# Mutating a minibinder against gamma-thionin

The target was gamma-thionin from Artemisia annua.

Target sequence: MEKNTKANAYLYVLLFLSFIHIQSDMISATKETQNICTRLTKSWSGPCEDSSLCAKLCHDHEGALGGACHPQEYGNSCFCNYYC

Starting binder: HNLIIKIMHKTMVKIAKKLRKLLKEANKKKRKTQEEIVKVESQAKYGDEKAYYKIKFLKKILKIIKKELRKLRKARKKLTIAQIIFLIIVANQ

Predicted starting complex, target first:
Amino acid sequence: MEKNTKANAYLYVLLFLSFIHIQSDMISATKETQNICTRLTKSWSGPCEDSSLCAKLCHDHEGALGGACHPQEYGNSCFCNYYC
Amino acid sequence: HNLIIKIMHKTMVKIAKKLRKLLKEANKKKRKTQEEIVKVESQAKYGDEKAYYKIKFLKKILKIIKKELRKLRKARKKLTIAQIIFLIIVANQ
Repeated sequence: MEKNTKANAYLYVLLFLSFIHIQSDMISATKETQNICTRLTKSWSGPCEDSSLCAKLCHDHEGALGGACHPQEYGNSCFCNYYC
Repeated sequence: HNLIIKIMHKTMVKIAKKLRKLLKEANKKKRKTQEEIVKVESQAKYGDEKAYYKIKFLKKILKIIKKELRKLRKARKKLTIAQIIFLIIVANQ
């Protein structure tokens, strides 16, 4: 009775702790990609036809990681990517 | 008949389903990022400075996605160990 209860208690605690560690790893993993934010460039207004140019301008003028052209109301606009 | 065993099994299945979904989504992000790098490289003219910055950014994103995948695979290995512990608990009934 007592030895089976104690051994089972250890195994249940071990399993519960493993669930916590697994979920912690999963949360930590998803945070890696959540730290990249996108924002309309502050340095340039007007049409964005060349995503590679947008990326260069975001890097040079705003210290951003890069950028790309994305659709807006009246054409494409340049969006910059940052660590947030 | 043990309620605790049933709860532990249900929790483990729920974790496994969520982990499988996260792995699928991260692998999809990796594939899309790799494809975009190839696209920009194939469209770039020789000495294209603008393409260089786009590729540099995409490679940074790919590195972050690869780090996410490593952590998810670590979680998958821990889930395998948890499944073994569960089987030992069931066998001890």

All structures and effects on binding described here were predicted by computer, and none was measured.

## V40L/E49L/A75E/A82E

The predicted consequence of V40L/E49L/A75E/A82E for complex formation was a loss relative to the template, meaning the best design so far, here the starting binder. In the binder's second helix, E49L gave up a salt bridge to target K56, while E75 brought a negative charge close to target D25. E82 formed a hydrogen bond to target S18 but placed a carboxylate against the hydrophobic L15 and F19. Any of these could have been costly. Position 40 made no steady contact.

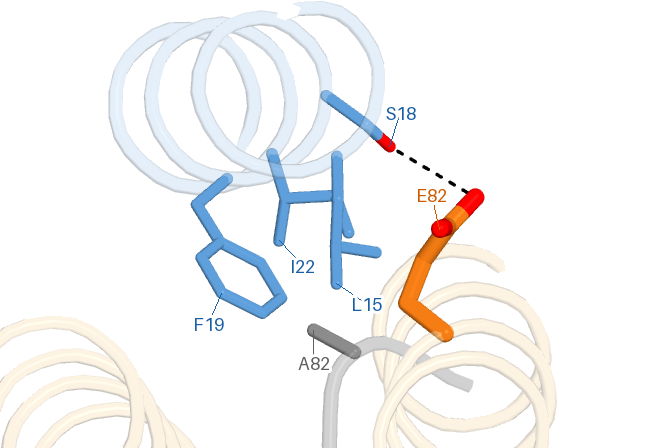
A82E beside target L15, S18, F19 and I22, with the old side chain gray, the new one orange and target residues blue. Each close-up shows one of several predicted models, with close polar atoms joined by dashes; some don't hold up in repeat predictions, and the text doesn't count them.

## M8F/T11V/A75K/F86V

Carrying M8F/T11V/A75K/F86V, the binder was predicted to attach far less firmly. No reliable complex emerged, so the new contacts were unknown. In the template, M8, T11 and F86 had covered target L15 and F19. Shrinking F86 may have uncovered part of that hydrophobic surface, but the mutations could not be separated.

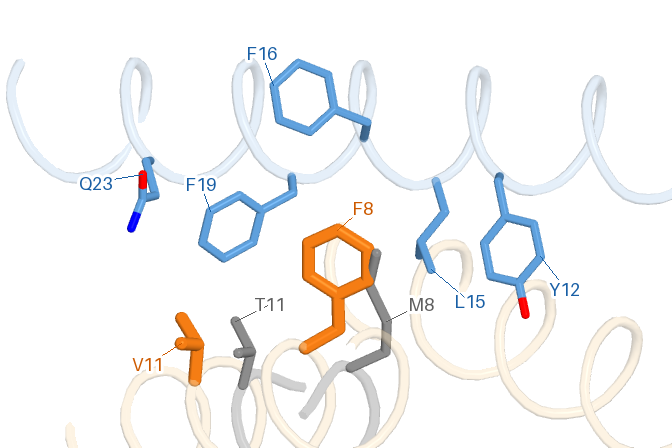
M8F and T11V with target Y12, L15, F16, F19 and Q23.

## M8F/K54E/F57M/L79R

The binder bearing M8F/K54E/F57M/L79R was predicted to stick better than the template. In the first helix, F8 kept methionine's contacts with target L15 and F19 and added Y12, as suits a broad aromatic ring. Phenylalanine here was therefore unlikely to explain the previous loss by itself.

E54 traded a hydrogen bond to the backbone of target G67 for bonds to the backbone and side chain of S52, and also reached S51. Flexible M57 lay over target L65, G66 and N81 as phenylalanine had, and added G67. R79 still rested against target I22. No single mutation could claim the gain, and all four entered the template.

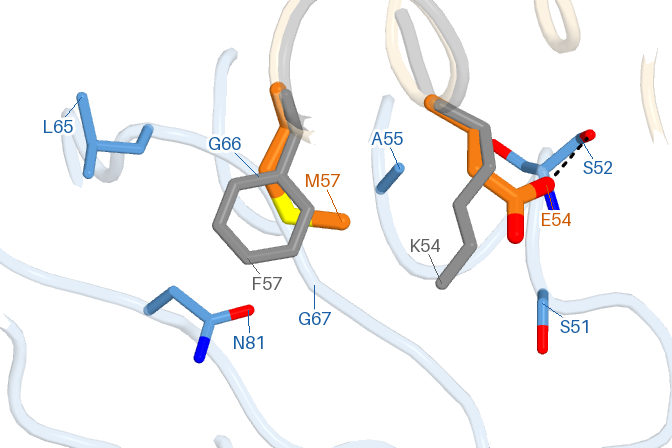
F57M and K54E with target S51, S52, A55, L65, G66, G67 and N81.

## T11I/A82S

For T11I/A82S, the computed effect on complex formation was about nil, and the template was kept. I11 met target F19 just as threonine had. S82, like alanine, only grazed the target helix around S18. Binder I88 gained contact with target L11, without evident benefit.

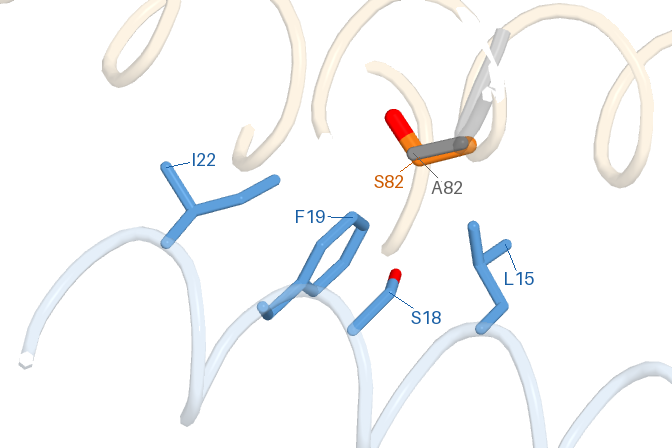
A82S with target L15, S18, F19 and I22.

## F8Y/E68S/A82V/I89N

With F8Y/E68S/A82V/I89N, the binder was expected to attach less firmly. Y8 and N89 both lost their predecessors' contact with target Y12. The shorter S68 bonded to the backbone of target A29 but no longer reached T33, which also lost its hydrogen bond from binder K29. V82 made only slight contact. Poorer coverage of Y12 and T33 was a plausible cause.

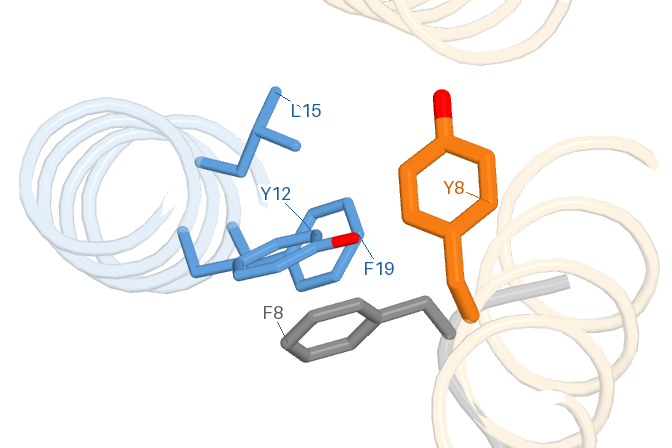
F8Y with target Y12, L15 and F19.

## L22T/K71R

The L22T/K71R mutant was predicted to stick far worse than the template. Binder L22 had rested on target M26 and T30, which the shorter threonine scarcely reached. R71 hydrogen-bonded to the backbone of target S28 but lacked lysine's salt bridge to E32. Keeping a positive charge thus did not preserve the ion pair, and either lost interaction may have mattered.

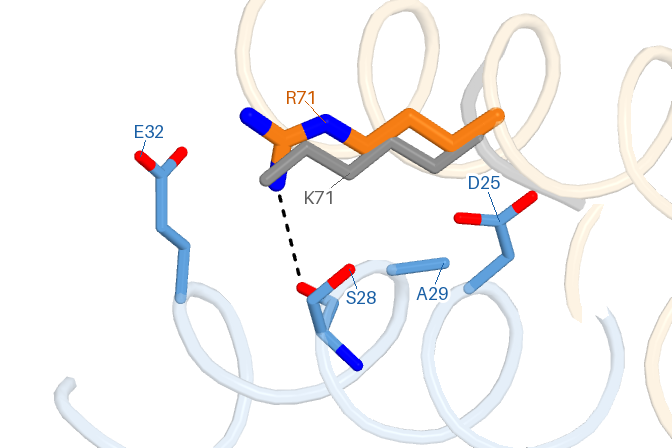
K71R with target D25, S28, A29 and E32.

## L19Y/M57L/K74N/I89Q

The modelled consequence of L19Y/M57L/K74N/I89Q was a large loss, with no trustworthy placement on the target. In the template, L19 had touched target M26, M57 the strand from L65 to G67, and I89 both L11 and Y12, while K74 only brushed D25. Changing the shape or polarity of three hydrophobic contacts at once may have been too much.

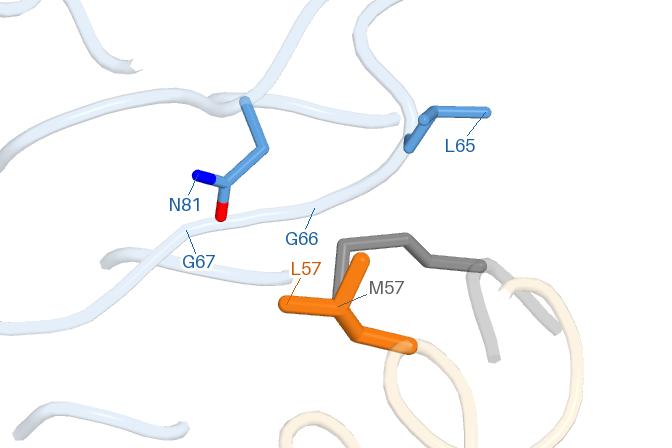
M57L with target L65, G66, G67 and N81.

## F8I/K17E/L23F/K50E

Carrying F8I/K17E/L23F/K50E, the binder was predicted to hold less firmly. I8 still reached target Y12, L15 and F19, and positions 17 and 23 had no steady contact before or after. The clearest change was at binder position 50, where lysine's salt bridge to target D50 and its contacts with S52 and L53 all vanished. Glutamate would be expected to repel D50. Nearby, binder E54 lost its backbone bond to target S52.

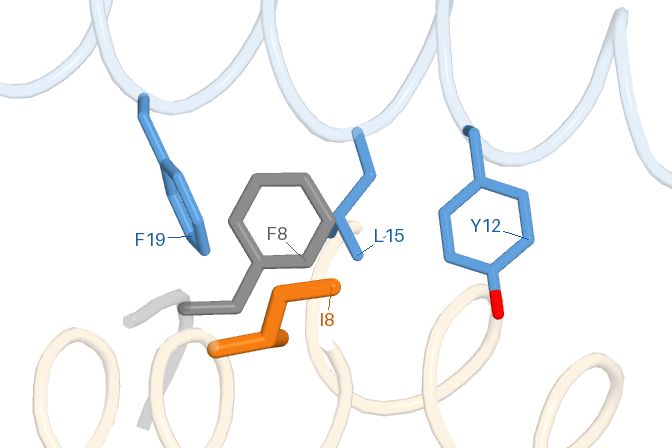
F8I with target Y12, L15 and F19.

## L19F/K50I/A51V/A75N

The binder bearing L19F/K50I/A51V/A75N was computed to stick far worse than the template. Uncharged I50 could not pair with target D50, and binder E54 again lost its backbone bond to S52. F19 kept the contact with target M26, and V51 only skimmed S52. N75 gained a hydrogen bond to the backbone of target I22, which apparently did not compensate.

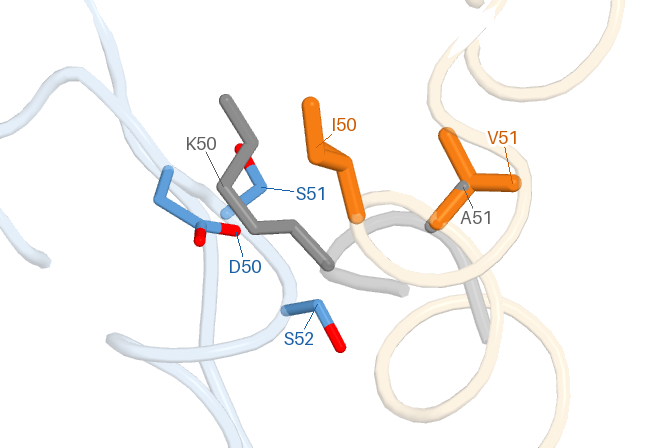
K50I and A51V with target D50, S51 and S52, the old binder overlaid on the new pose.

## K50T/I85Y

K50T/I85Y brought a predicted loss in complex formation. T50 touched target S52, L53 and K56 but offered D50 no charge. Near the end of the second helix, I85 had contacted target L11 and L15, whereas the bulkier tyrosine met L14 instead. Both the missing salt bridge and this altered fit may have contributed.

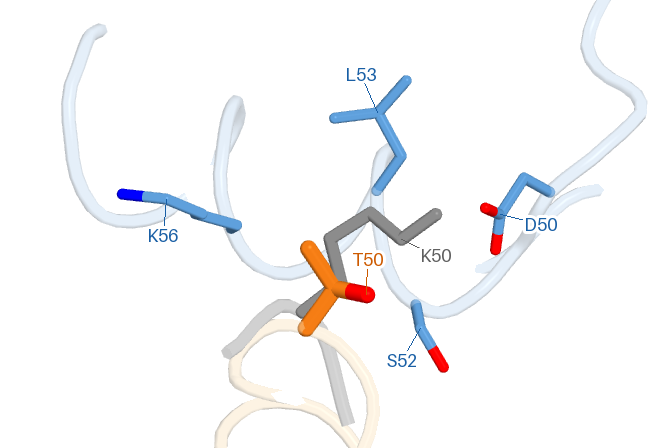
K50T with target D50, S52, L53 and K56.

## K50R/L72F

With K50R/L72F, the binder was expected to attach less firmly. R50 preserved the salt bridge to target D50, and F72 preserved leucine's contacts with target M26 and A29. However, binder L22 lost target M26 and T30, perhaps displaced by the larger ring. Retaining the charge at position 50 was not enough in this combination.

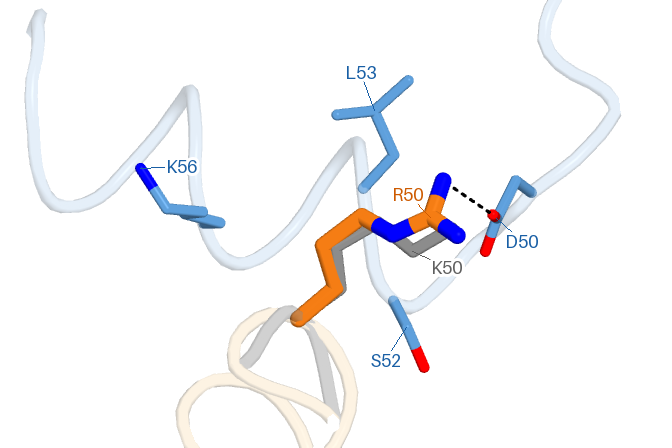
K50R with target D50, S52, L53 and K56.

## I15G/M57L/E68I/K71R

The I15G/M57L/E68I/K71R mutant was predicted to stick far worse than the template, and it yielded no dependable complex. Glycine removed a side chain that had lain against target F19, and it also tends to destabilize helices. I68 could not make glutamate's hydrogen bond to target T33. M57L and K71R had each appeared in an earlier large loss, though never alone.

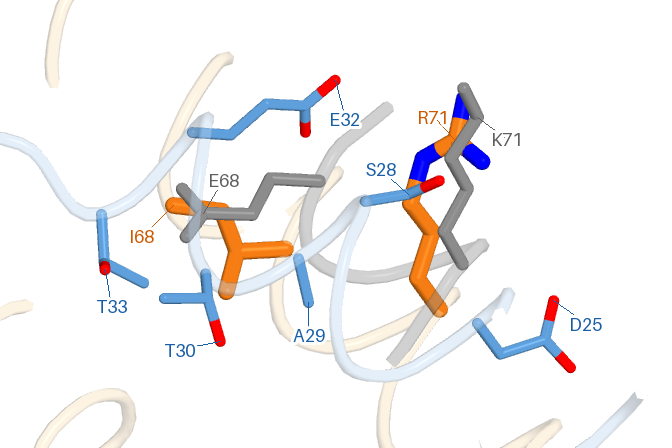
K71R and E68I with target D25, S28, A29, T30, E32 and T33.

## E49W/A75Q

For E49W/A75Q, the computed effect on complex formation was a large loss. W49 made no steady contact where glutamate had touched target K56, and Q75 pressed against target D25 and M26, which alanine had only grazed. The binder shifted, and its K50 lost target D50, S52 and L53, while its E54 found a salt bridge to target R39. The longer side chain at 75 may have forced this move, although W49 could also have contributed.

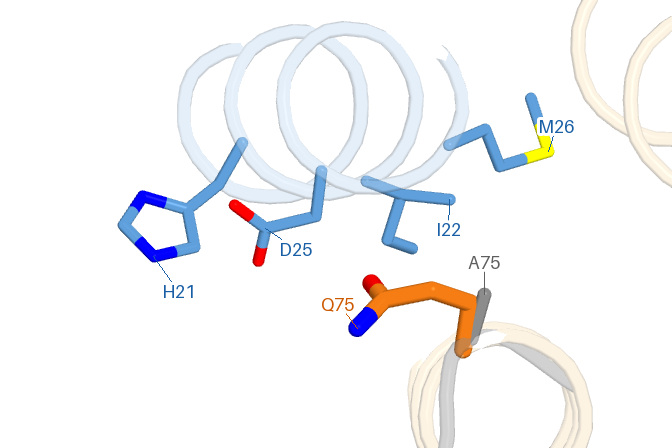
A75Q with target H21, I22, D25 and M26, the old binder overlaid on the new pose.

## L22M/E54D/I61V/A75W

Carrying L22M/E54D/I61V/A75W, the binder was predicted to attach far less firmly, and its position was uncertain. Tryptophan probably lacked room where alanine had faced target I22, D25 and M26. The shorter D54 may also have missed target S52. The effects of M22, near target M26, and V61, near target I36, could not be judged.

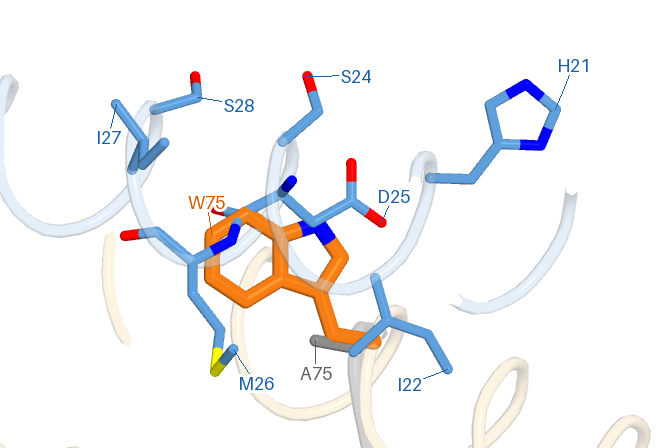
A75W with target H21, I22, S24, D25, M26, I27 and S28, the mutant overlaid on the template's pose.

## L19K/I65V

The binder bearing L19K/I65V was expected to stick far worse than the template, and no credible pose was found. I65V removed just a methyl group from a residue that hardly touched target T33. L19K was the likelier cause, since it put a charge where leucine had met the hydrophobic target M26.

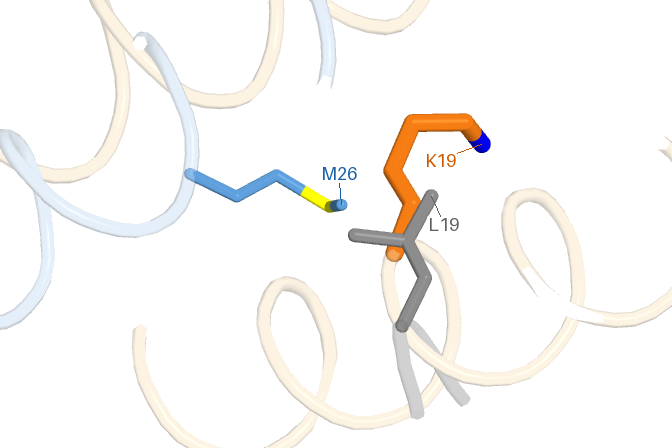
L19K with target M26.

## E36R/A82S

The predicted consequence of E36R/A82S for complex formation was a gain, and both mutations entered the template. Binder E36 had made no steady contact, whereas R36 lightly touched target S51 and S52. S82 remained a marginal contact. Elsewhere, binder F8, K60 and I88 gained target F16, L65 and L11, respectively. Since A82S had made no difference alongside T11I, E36R may have mattered more, but its slight contacts did not explain the gain.

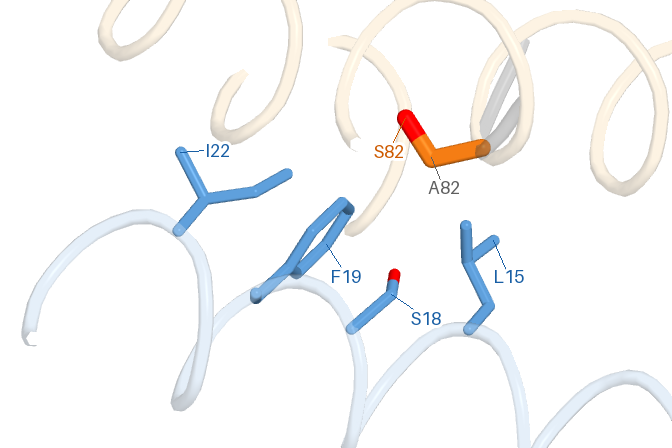
A82S with target L15, S18, F19 and I22.

## The resulting design

The best design carried M8F/E36R/K54E/F57M/L79R/A82S. It was predicted to bind far better than the starting binder, with a confidently modelled interface.

Final binder: HNLIIKIFHKTMVKIAKKLRKLLKEANKKKRKTQERIVKVESQAKYGDEKAYYEIKMLKKILKIIKKELRKLRKARKKRTISQIIFLIIVANQ

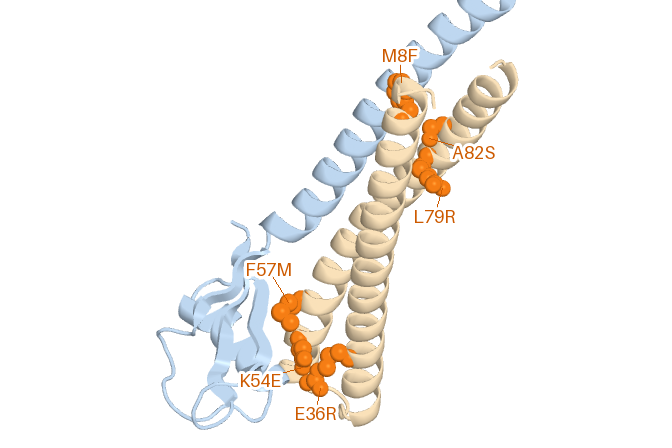
The final complex, with the target pale blue, the binder pale orange and side chains that differ from the start as orange spheres.

## What the target wants from a binder

Because mutations always came in groups, these preferences are inferences. The predictions favored hydrophobic cover along the target's first helix. Binder F8, I15, I85, F86 and I89 together covered target L11, Y12, L15, F16 and F19, while binder leucines 19, 22 and 72 surrounded target M26.

The favored polar contacts paired binder K50, K71 and K78 with target D50, E32 and D25, and binder E54 with target S52. Flexible M57 suited the target strand from L65 to G67. Small side chains fared best at binder positions 75 (alanine) and 82 (alanine or serine).

The predictions argued against enlarging position 75, putting charged or polar groups into the hydrophobic contacts, and replacing K50 or K71. Every mutant that changed either lysine fared worse, even when the replacement was arginine.